Side chains at the interface of a minibinder and an Entamoeba prefoldin subunit

The starting design is a 68-residue minibinder that lays one of its strands alongside a strand of its target, a prefoldin subunit from Entamoeba, and reaches across to the neighbouring helices. All structures and binding outcomes here are computed predictions, and none comes from an assay.

Target sequence: MEEYQSSVRQYNNVHSRMMTMQKELYRIENVIDELQVQPKEIYVSLGKAFVLSDYETLKKDIKEKRDNLENDIKKLEPMDASLAQKVNDAQERLIKSMKAQQK

Starting binder sequence: GVPWEIEDDGNVIIFYRVPGTSMLLIFNLTFDDLRNRDFGLDEIPLSKEQKRAALRALDAIADEVLSQ

Structure prediction before any mutation:
Amino acid sequence: MEEYQSSVRQYNNVHSRMMTMQKELYRIENVIDELQVQPKEIYVSLGKAFVLSDYETLKKDIKEKRDNLENDIKKLEPMDASLAQKVNDAQERLIKSMKAQQK
Amino acid sequence: GVPWEIEDDGNVIIFYRVPGTSMLLIFNLTFDDLRNRDFGLDEIPLSKEQKRAALRALDAIADEVLSQ
Repeated sequence: MEEYQSSVRQYNNVHSRMMTMQKELYRIENVIDELQVQPKEIYVSLGKAFVLSDYETLKKDIKEKRDNLENDIKKLEPMDASLAQKVNDAQERLIKSMKAQQK
Repeated sequence: GVPWEIEDDGNVIIFYRVPGTSMLLIFNLTFDDLRNRDFGLDEIPLSKEQKRAALRALDAIADEVLSQ
């Protein structure tokens, strides 16, 4: 019982983090798509004022954020898969133990 | 819809292209700014019509972000 519950908690923690990061990646991809058409003027808020910004710097920074996030997700994928299997294995052991007690 | 993302500091970054122009506005807003609808549109050289359209888009994004 405790082994199964612990494995579920571990899985849920990693899996929810990965799902959140995938949602962030989706939003960042939408920003990159928007920037494919180069604007002539870019105003960026700075406190209560707006300042002109550089397109190439903006584009570079957002793509770097996308790449870093992709790499972080790739690092979590094997852990997510391993924890999913651990949950399945713990569930099977729990079921077998419960059936053995019914005899 | 209008693309947005969250920075590491928790601020919300909104990328709003002014319709019919080649102008991109990037809003760097705190959650308090969104709650108060404090977007700073008066600081930008936009027509009244452009400000109204931007305000509608920013209100919709504030509702979306704050409902999460």

The binder's third strand and the loop before it make the pairing, with backbone hydrogen bonds from Ser22, Leu24 and Ile26 to the target's Lys40, Glu41, Tyr43 and Ser45. Binder Met23 and Leu25 rest on target Tyr43, and binder Phe27 and Ile44 on target Phe50. Over the helices, binder Pro3 and Phe15 touch target Val31, while salt bridges join binder Arg17 to target Glu34, and binder Glu5 and Glu7 to target Lys65.

Every mutation is made in the binder and judged against the baseline, meaning the best design so far.

Trial 1. Does p.Gly40Trp improve the fit to the target?

Result: No, predicted binding is essentially unchanged. In the baseline, this loop glycine only grazes target Phe50. Tryptophan lies against target Lys48 instead, but the new contact brings no clear benefit, and glycine stays.

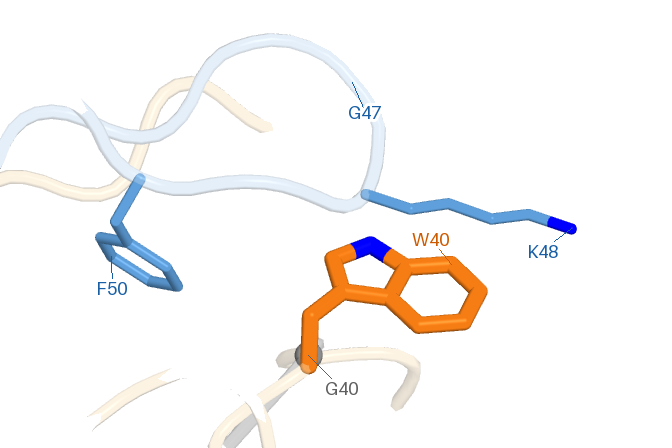
The p.Gly40Trp site, with the old residue in gray, the new one in orange, and target Gly47, Lys48 and Phe50 in blue. These views use one predicted model apiece and draw its polar contacts as dashes; the text follows the consensus of the predictions, so the two can differ.

Trial 2. Is the design a worse binder than the baseline after p.Asn28Ser?

Result: No, it is predicted to bind about as well. This third-strand residue hydrogen-bonds to target Ser45 through its backbone, which serine can also do. Binder Glu43 picks up a contact with target Lys48, to no evident advantage, so the baseline stands.

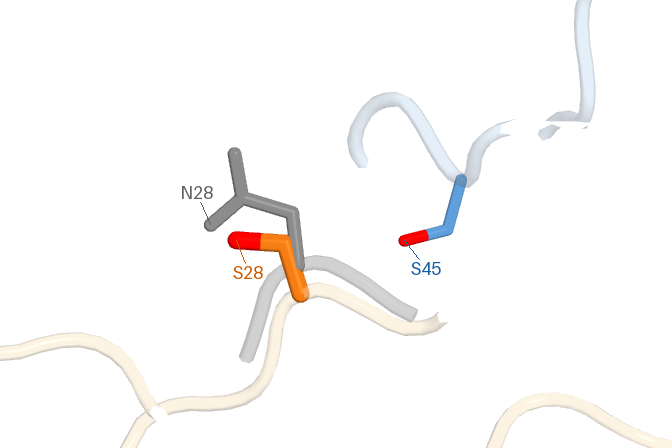
The p.Asn28Ser mutation beside target Ser45.

Trial 3. What verdict would you give p.Leu24His?

Result: Unfavourable; predicted binding goes down. Leu24, in the third strand, nestles against target Pro39 and Ile42 while its backbone pairs with target Glu41 and Tyr43. With histidine, the binder cannot be placed reliably on the target. A polar ring is probably a poor match for those nonpolar neighbours.

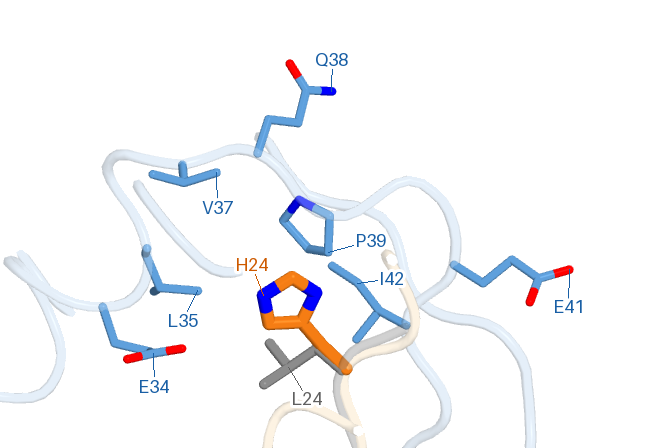
The p.Leu24His variant laid onto the baseline pose, near target Leu35, Pro39 and Ile42.

Trial 4. How does p.Glu7Leu alter the interaction with the target?

Result: The modelled interaction is diminished. Glu7, in the first strand, forms a salt bridge with Lys65 on a target helix, and the leucine variant has no dependable bound arrangement. Leucine has no charge to offer the lysine, which suggests that this pairing helps hold the binder in place.

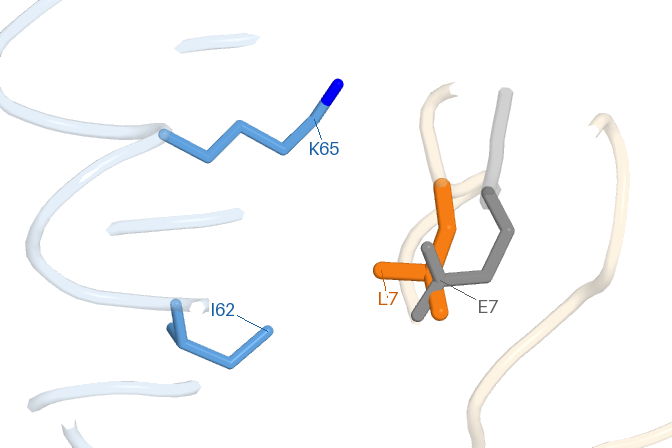
The p.Glu7Leu mutation with target Ile62 and Lys65.

Trial 5. Would you expect p.Asn28His to bind less well than the baseline?

Result: No, comparable binding is expected. Histidine keeps the backbone hydrogen bond to target Ser45, just as serine does. The main chain seems to do the work at this position, and asparagine remains.

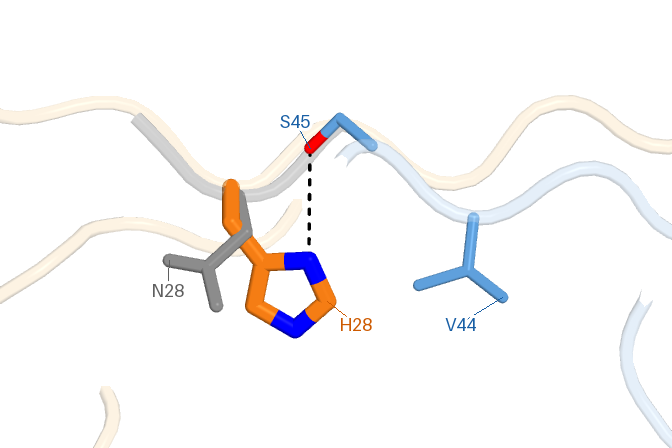
The p.Asn28His mutation next to target Val44 and Ser45.

Trial 6. True or false: p.Leu24Arg costs the binder some of its binding.

Result: True, predicted binding falls. Where leucine fits against target Pro39 and Ile42, arginine leaves the structure of the complex uncertain. Its long, charged side chain would likely have to shed water there with little in return.

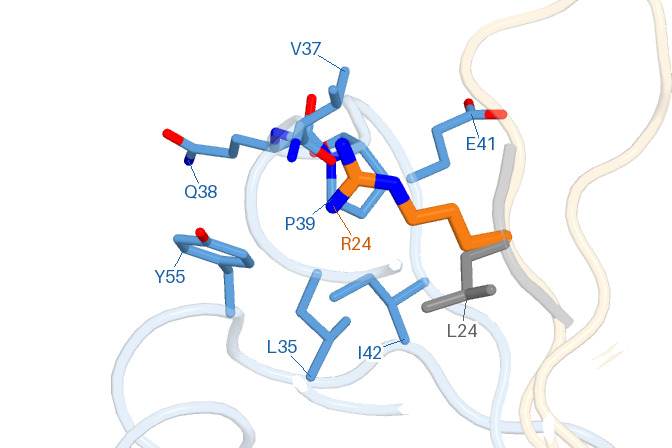
The p.Leu24Arg variant superimposed on the baseline pose, with target Leu35, Pro39, Ile42 and Tyr55.

Trial 7. Does p.Ile6Val make the binder more complementary to the target?

Result: No, computed binding stays about level. Valine is one carbon smaller, but both residues are branched at the beta carbon and suit a strand. The backbone hydrogen bond from this first-strand position to target Lys65 persists, and the baseline is unchanged.

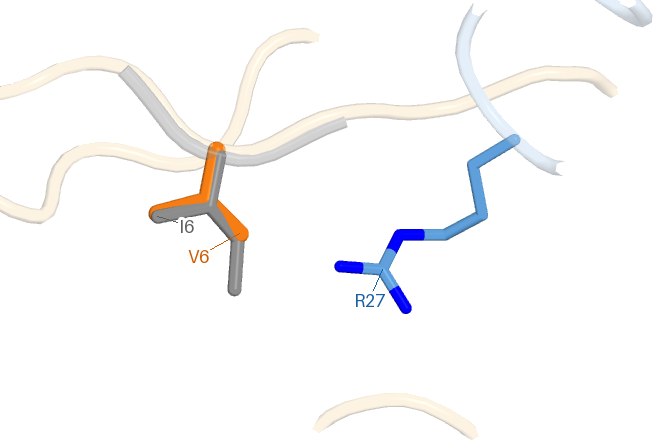
The p.Ile6Val mutation with target Arg27.

Trial 8. Does p.Ile26Tyr leave the design binding worse than the baseline?

Result: Yes, it is predicted to bind worse. Ile26 pairs its backbone with target Tyr43 and Ser45 and tucks its side chain among target Ile42, Val44 and Leu58. No convincing complex emerges with tyrosine, whose rigid, hydroxyl-tipped ring may be too large for that aliphatic cluster.

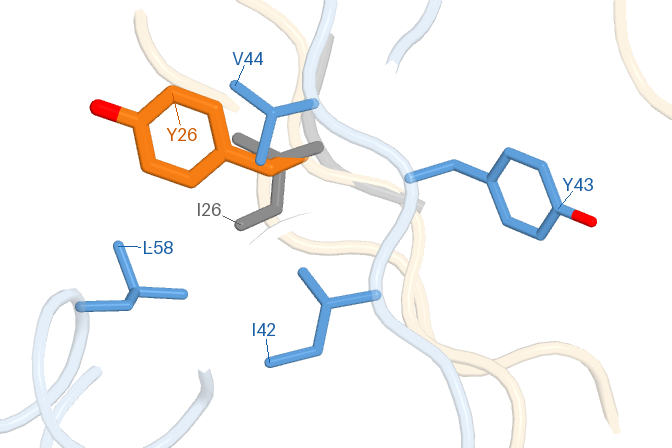
The p.Ile26Tyr mutation among target Ile42, Tyr43, Val44 and Leu58.

Trial 9. How would you judge p.Arg17Lys for binding?

Result: Unfavourable; modelled binding drops. From the second strand, Arg17 forms a salt bridge with target Glu34 and hydrogen-bonds to the backbone of target Glu34 and Val37. Lysine keeps the charge, yet the binder's placement becomes doubtful. Arginine's broad guanidinium group can reach several acceptors at once, and a lone amine probably cannot span the same ones.

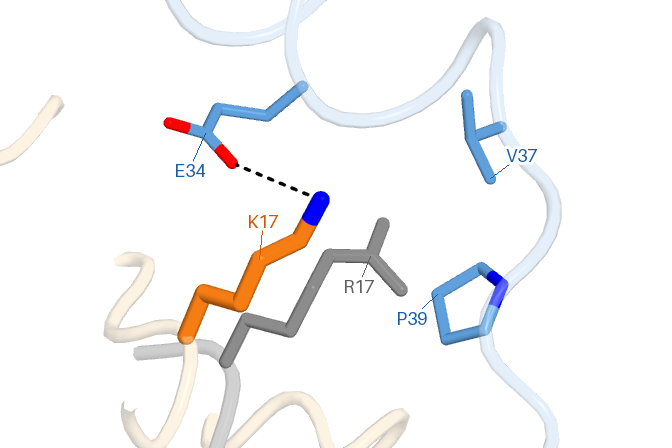
The p.Arg17Lys mutation with target Glu34, Val37 and Pro39.

Trial 10. What does p.Gln68Asn do to the interaction?

Result: It leaves the predicted interaction much as it is. This is the binder's last residue, and neither amide side chain makes lasting contact with the target. Glutamine is kept.

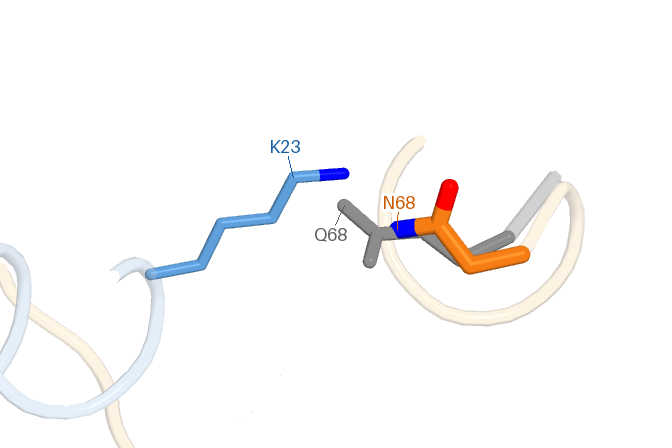
The p.Gln68Asn mutation with target Lys23 drawn.

Trial 11. Would you anticipate weaker binding from p.Trp4Glu than from the baseline?

Result: No, similar binding is predicted. Trp4, in the first strand, leans on target Arg27, whereas glutamate finds no stable partner. Binder Pro3 also loses its contacts with target Asn30, Val31 and Glu34, while binder Pro45 gains one with target Tyr43. Either this corner contributes little or the new contact compensates. The mutation is not carried forward.

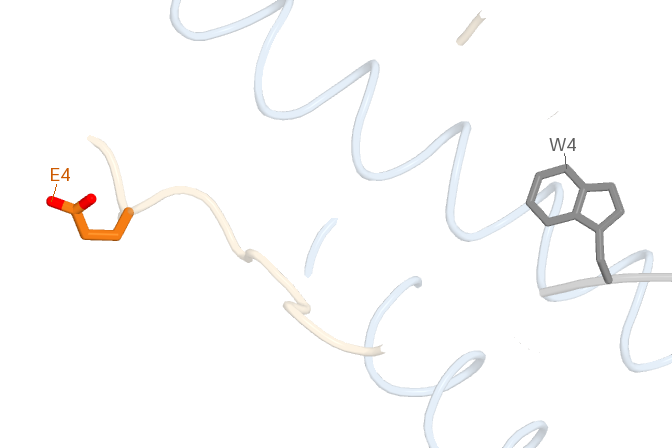
The p.Trp4Glu site, with the old binder laid onto the new pose and no target residue near enough to draw.

Trial 12. True or false: the binder gives up some binding with p.Ile26Gly.

Result: True, computed binding weakens, and no trustworthy bound structure is found. Glycine removes the side chain that meets target Ile42, Val44 and Leu58, and it tends to loosen a strand. Taken with the tyrosine result, this suggests that the site needs a nonpolar side chain of about isoleucine's size.

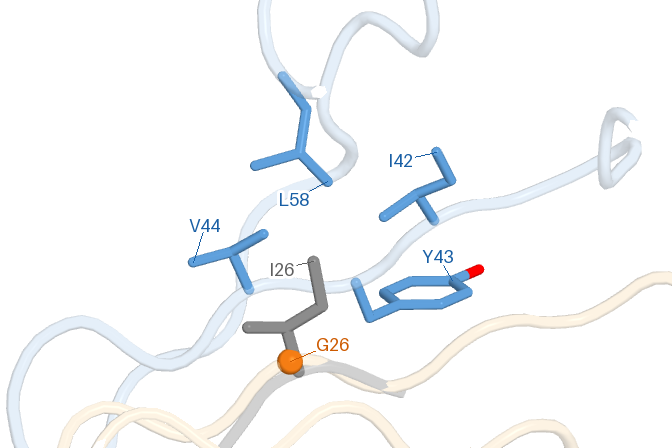
The p.Ile26Gly mutation with target Ile42, Tyr43, Val44 and Leu58.

Trial 13. Does p.Leu24Glu improve complementarity at the interface?

Result: No, predicted binding worsens, and the binder has no well-defined position on the target. Histidine, arginine and glutamate all fall short of leucine beside target Pro39 and Ile42. Since both signs of charge fare poorly, the likely common cause is the loss of hydrophobic packing.

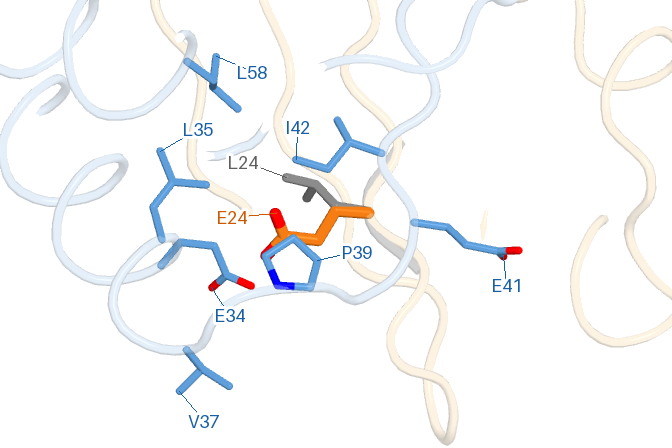
The p.Leu24Glu variant laid onto the baseline pose, near target Leu35, Pro39, Ile42 and Leu58.

Trial 14. Is the binder worse than the baseline once it carries p.Ile6Thr?

Result: No, it is predicted to bind better, and it becomes the baseline. The backbone hydrogen bond to target Lys65 remains, and binder Arg17 now also presses against target Val37. Threonine has roughly the shape of valine, which makes no difference here, so its hydroxyl may be what helps. The contacts do not show how.

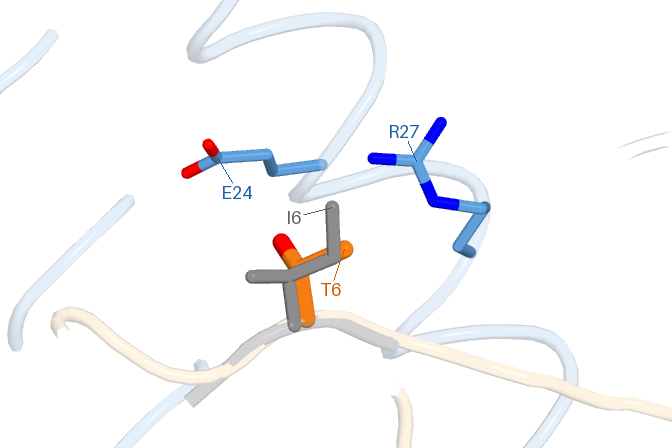
The p.Ile6Thr mutation with target Glu24 and Arg27.

Trial 15. What is your verdict on p.Leu25Phe?

Result: Strongly favourable; predicted binding rises by a large margin. Leucine at this third-strand position touches only target Tyr43, while phenylalanine reaches both Tyr43 and Phe50. Next door, the backbone of binder Ile26 gains a further hydrogen bond to target Ser45. The ring plausibly completes an aromatic cluster and seats the paired strands more snugly. Phe25 joins Thr6 in the baseline.

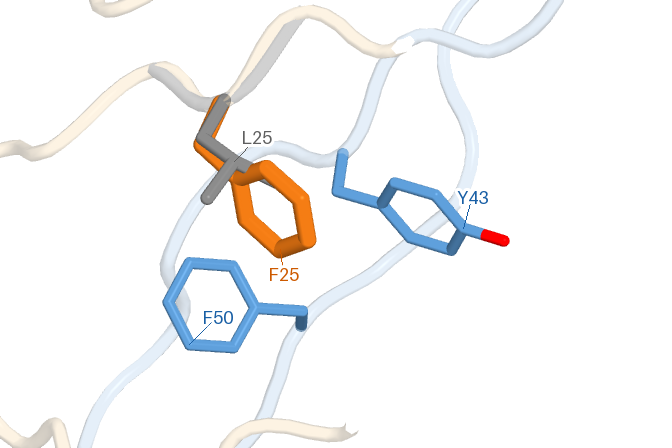
The p.Leu25Phe mutation with target Tyr43 and Phe50.

Trial 16. How does the interaction respond to p.Met23Ile?

Result: The predicted interaction is greatly diminished, so methionine stays. At the start of the third strand, both residues lie against target Glu41 and Tyr43, so the contacts alone do not explain the drop. Perhaps flexible, unbranched methionine follows this surface more closely than beta-branched isoleucine can.

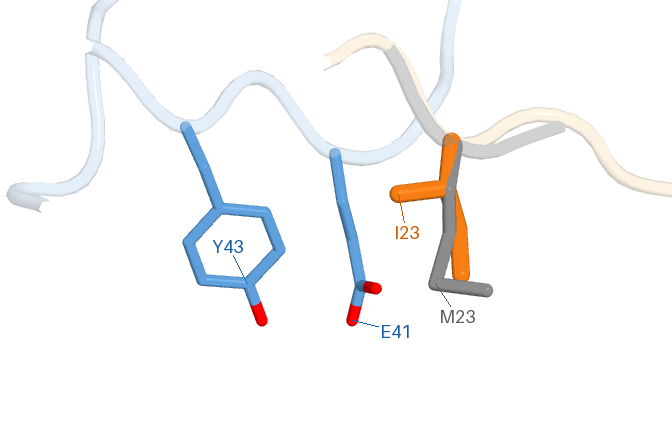
The p.Met23Ile mutation beside target Glu41 and Tyr43.

Trial 17. Should we expect p.Trp4Tyr to bind less well than the baseline?

Result: No, about the same binding is expected. Tyrosine rests on target Arg27 as tryptophan does. The backbone of binder Thr6 gains a hydrogen bond to target Glu24, but binder Glu5 comes close to that same negative charge, and the effects may cancel. Tryptophan is retained.

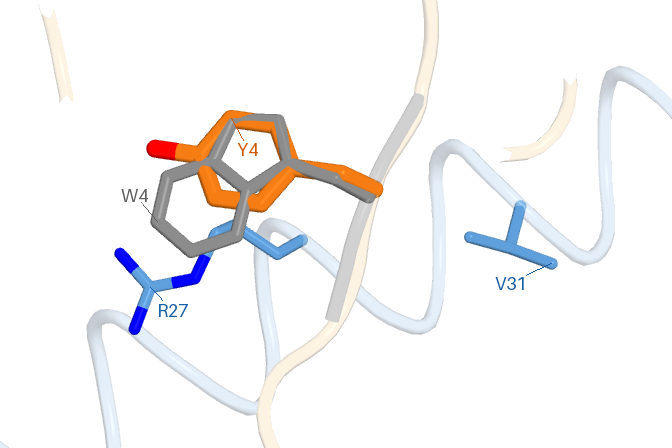
The p.Trp4Tyr mutation with target Arg27 and Val31.

Trial 18. True or false: p.Glu5Tyr takes away some binding to the target.

Result: False; predicted binding improves, and the mutation is kept. In the baseline, this first-strand glutamate touches target Ile62 and forms a salt bridge with target Lys65. Tyrosine gives up the charge pair and lies against target Ile28, Ile62 and Lys65, while the backbone hydrogen bond of binder Thr6 moves from target Lys65 to Glu24. Covering more nonpolar helix surface appears to outweigh the lost salt bridge.

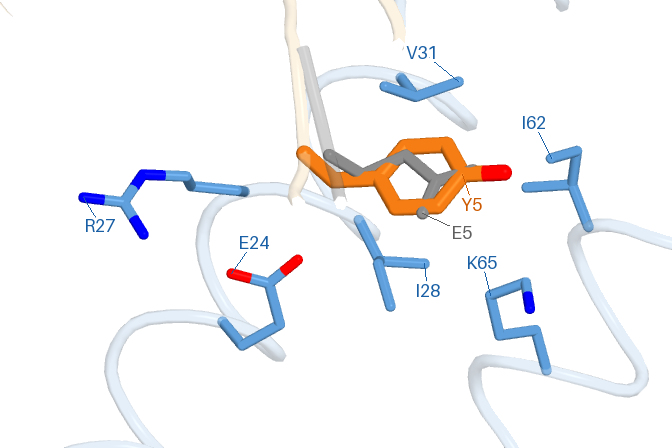
The p.Glu5Tyr mutation among target Glu24, Ile28, Ile62 and Lys65.

The best design of the series carries p.Glu5Tyr/p.Ile6Thr/p.Leu25Phe. It is predicted to bind far better than the starting design, and its interface is modelled with confidence.

Final binder sequence: GVPWYTEDDGNVIIFYRVPGTSMLFIFNLTFDDLRNRDFGLDEIPLSKEQKRAALRALDAIADEVLSQ

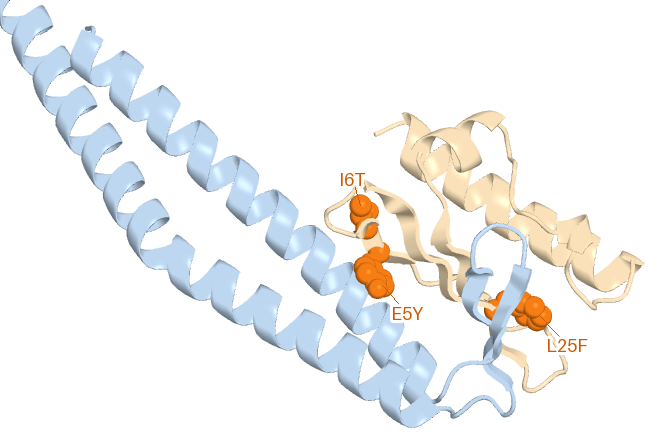
The whole final complex, with the target in pale blue, the binder in pale orange, and the side chains that differ from the start as orange spheres.

What, then, does this target want from a binder? The predictions favour a strand paired with the target's backbone from Glu41 to Ser45, with well-fitted hydrophobic side chains on both faces. On one face, binder Leu24 and Ile26 meet target Pro39, Ile42, Val44 and Leu58. On the other, methionine at binder position 23 and an aromatic ring at 25 cover target Tyr43, with the ring extending to target Phe50.

Along the target's helices, the predictions favour binder Arg17 for target Glu34 and the nearby backbone, binder Glu7 for target Lys65, and binder Tyr5 over target Ile28 and Ile62, with threonine at binder position 6. Binder positions 4, 28, 40 and 68 tolerate the mutations tried without gaining from them. The binder changes to avoid, on these predictions, are polar or charged residues at 24, a bulky ring or a missing side chain at 26, loss of the acid at 7, and the seemingly conservative swaps to lysine at 17 and isoleucine at 23.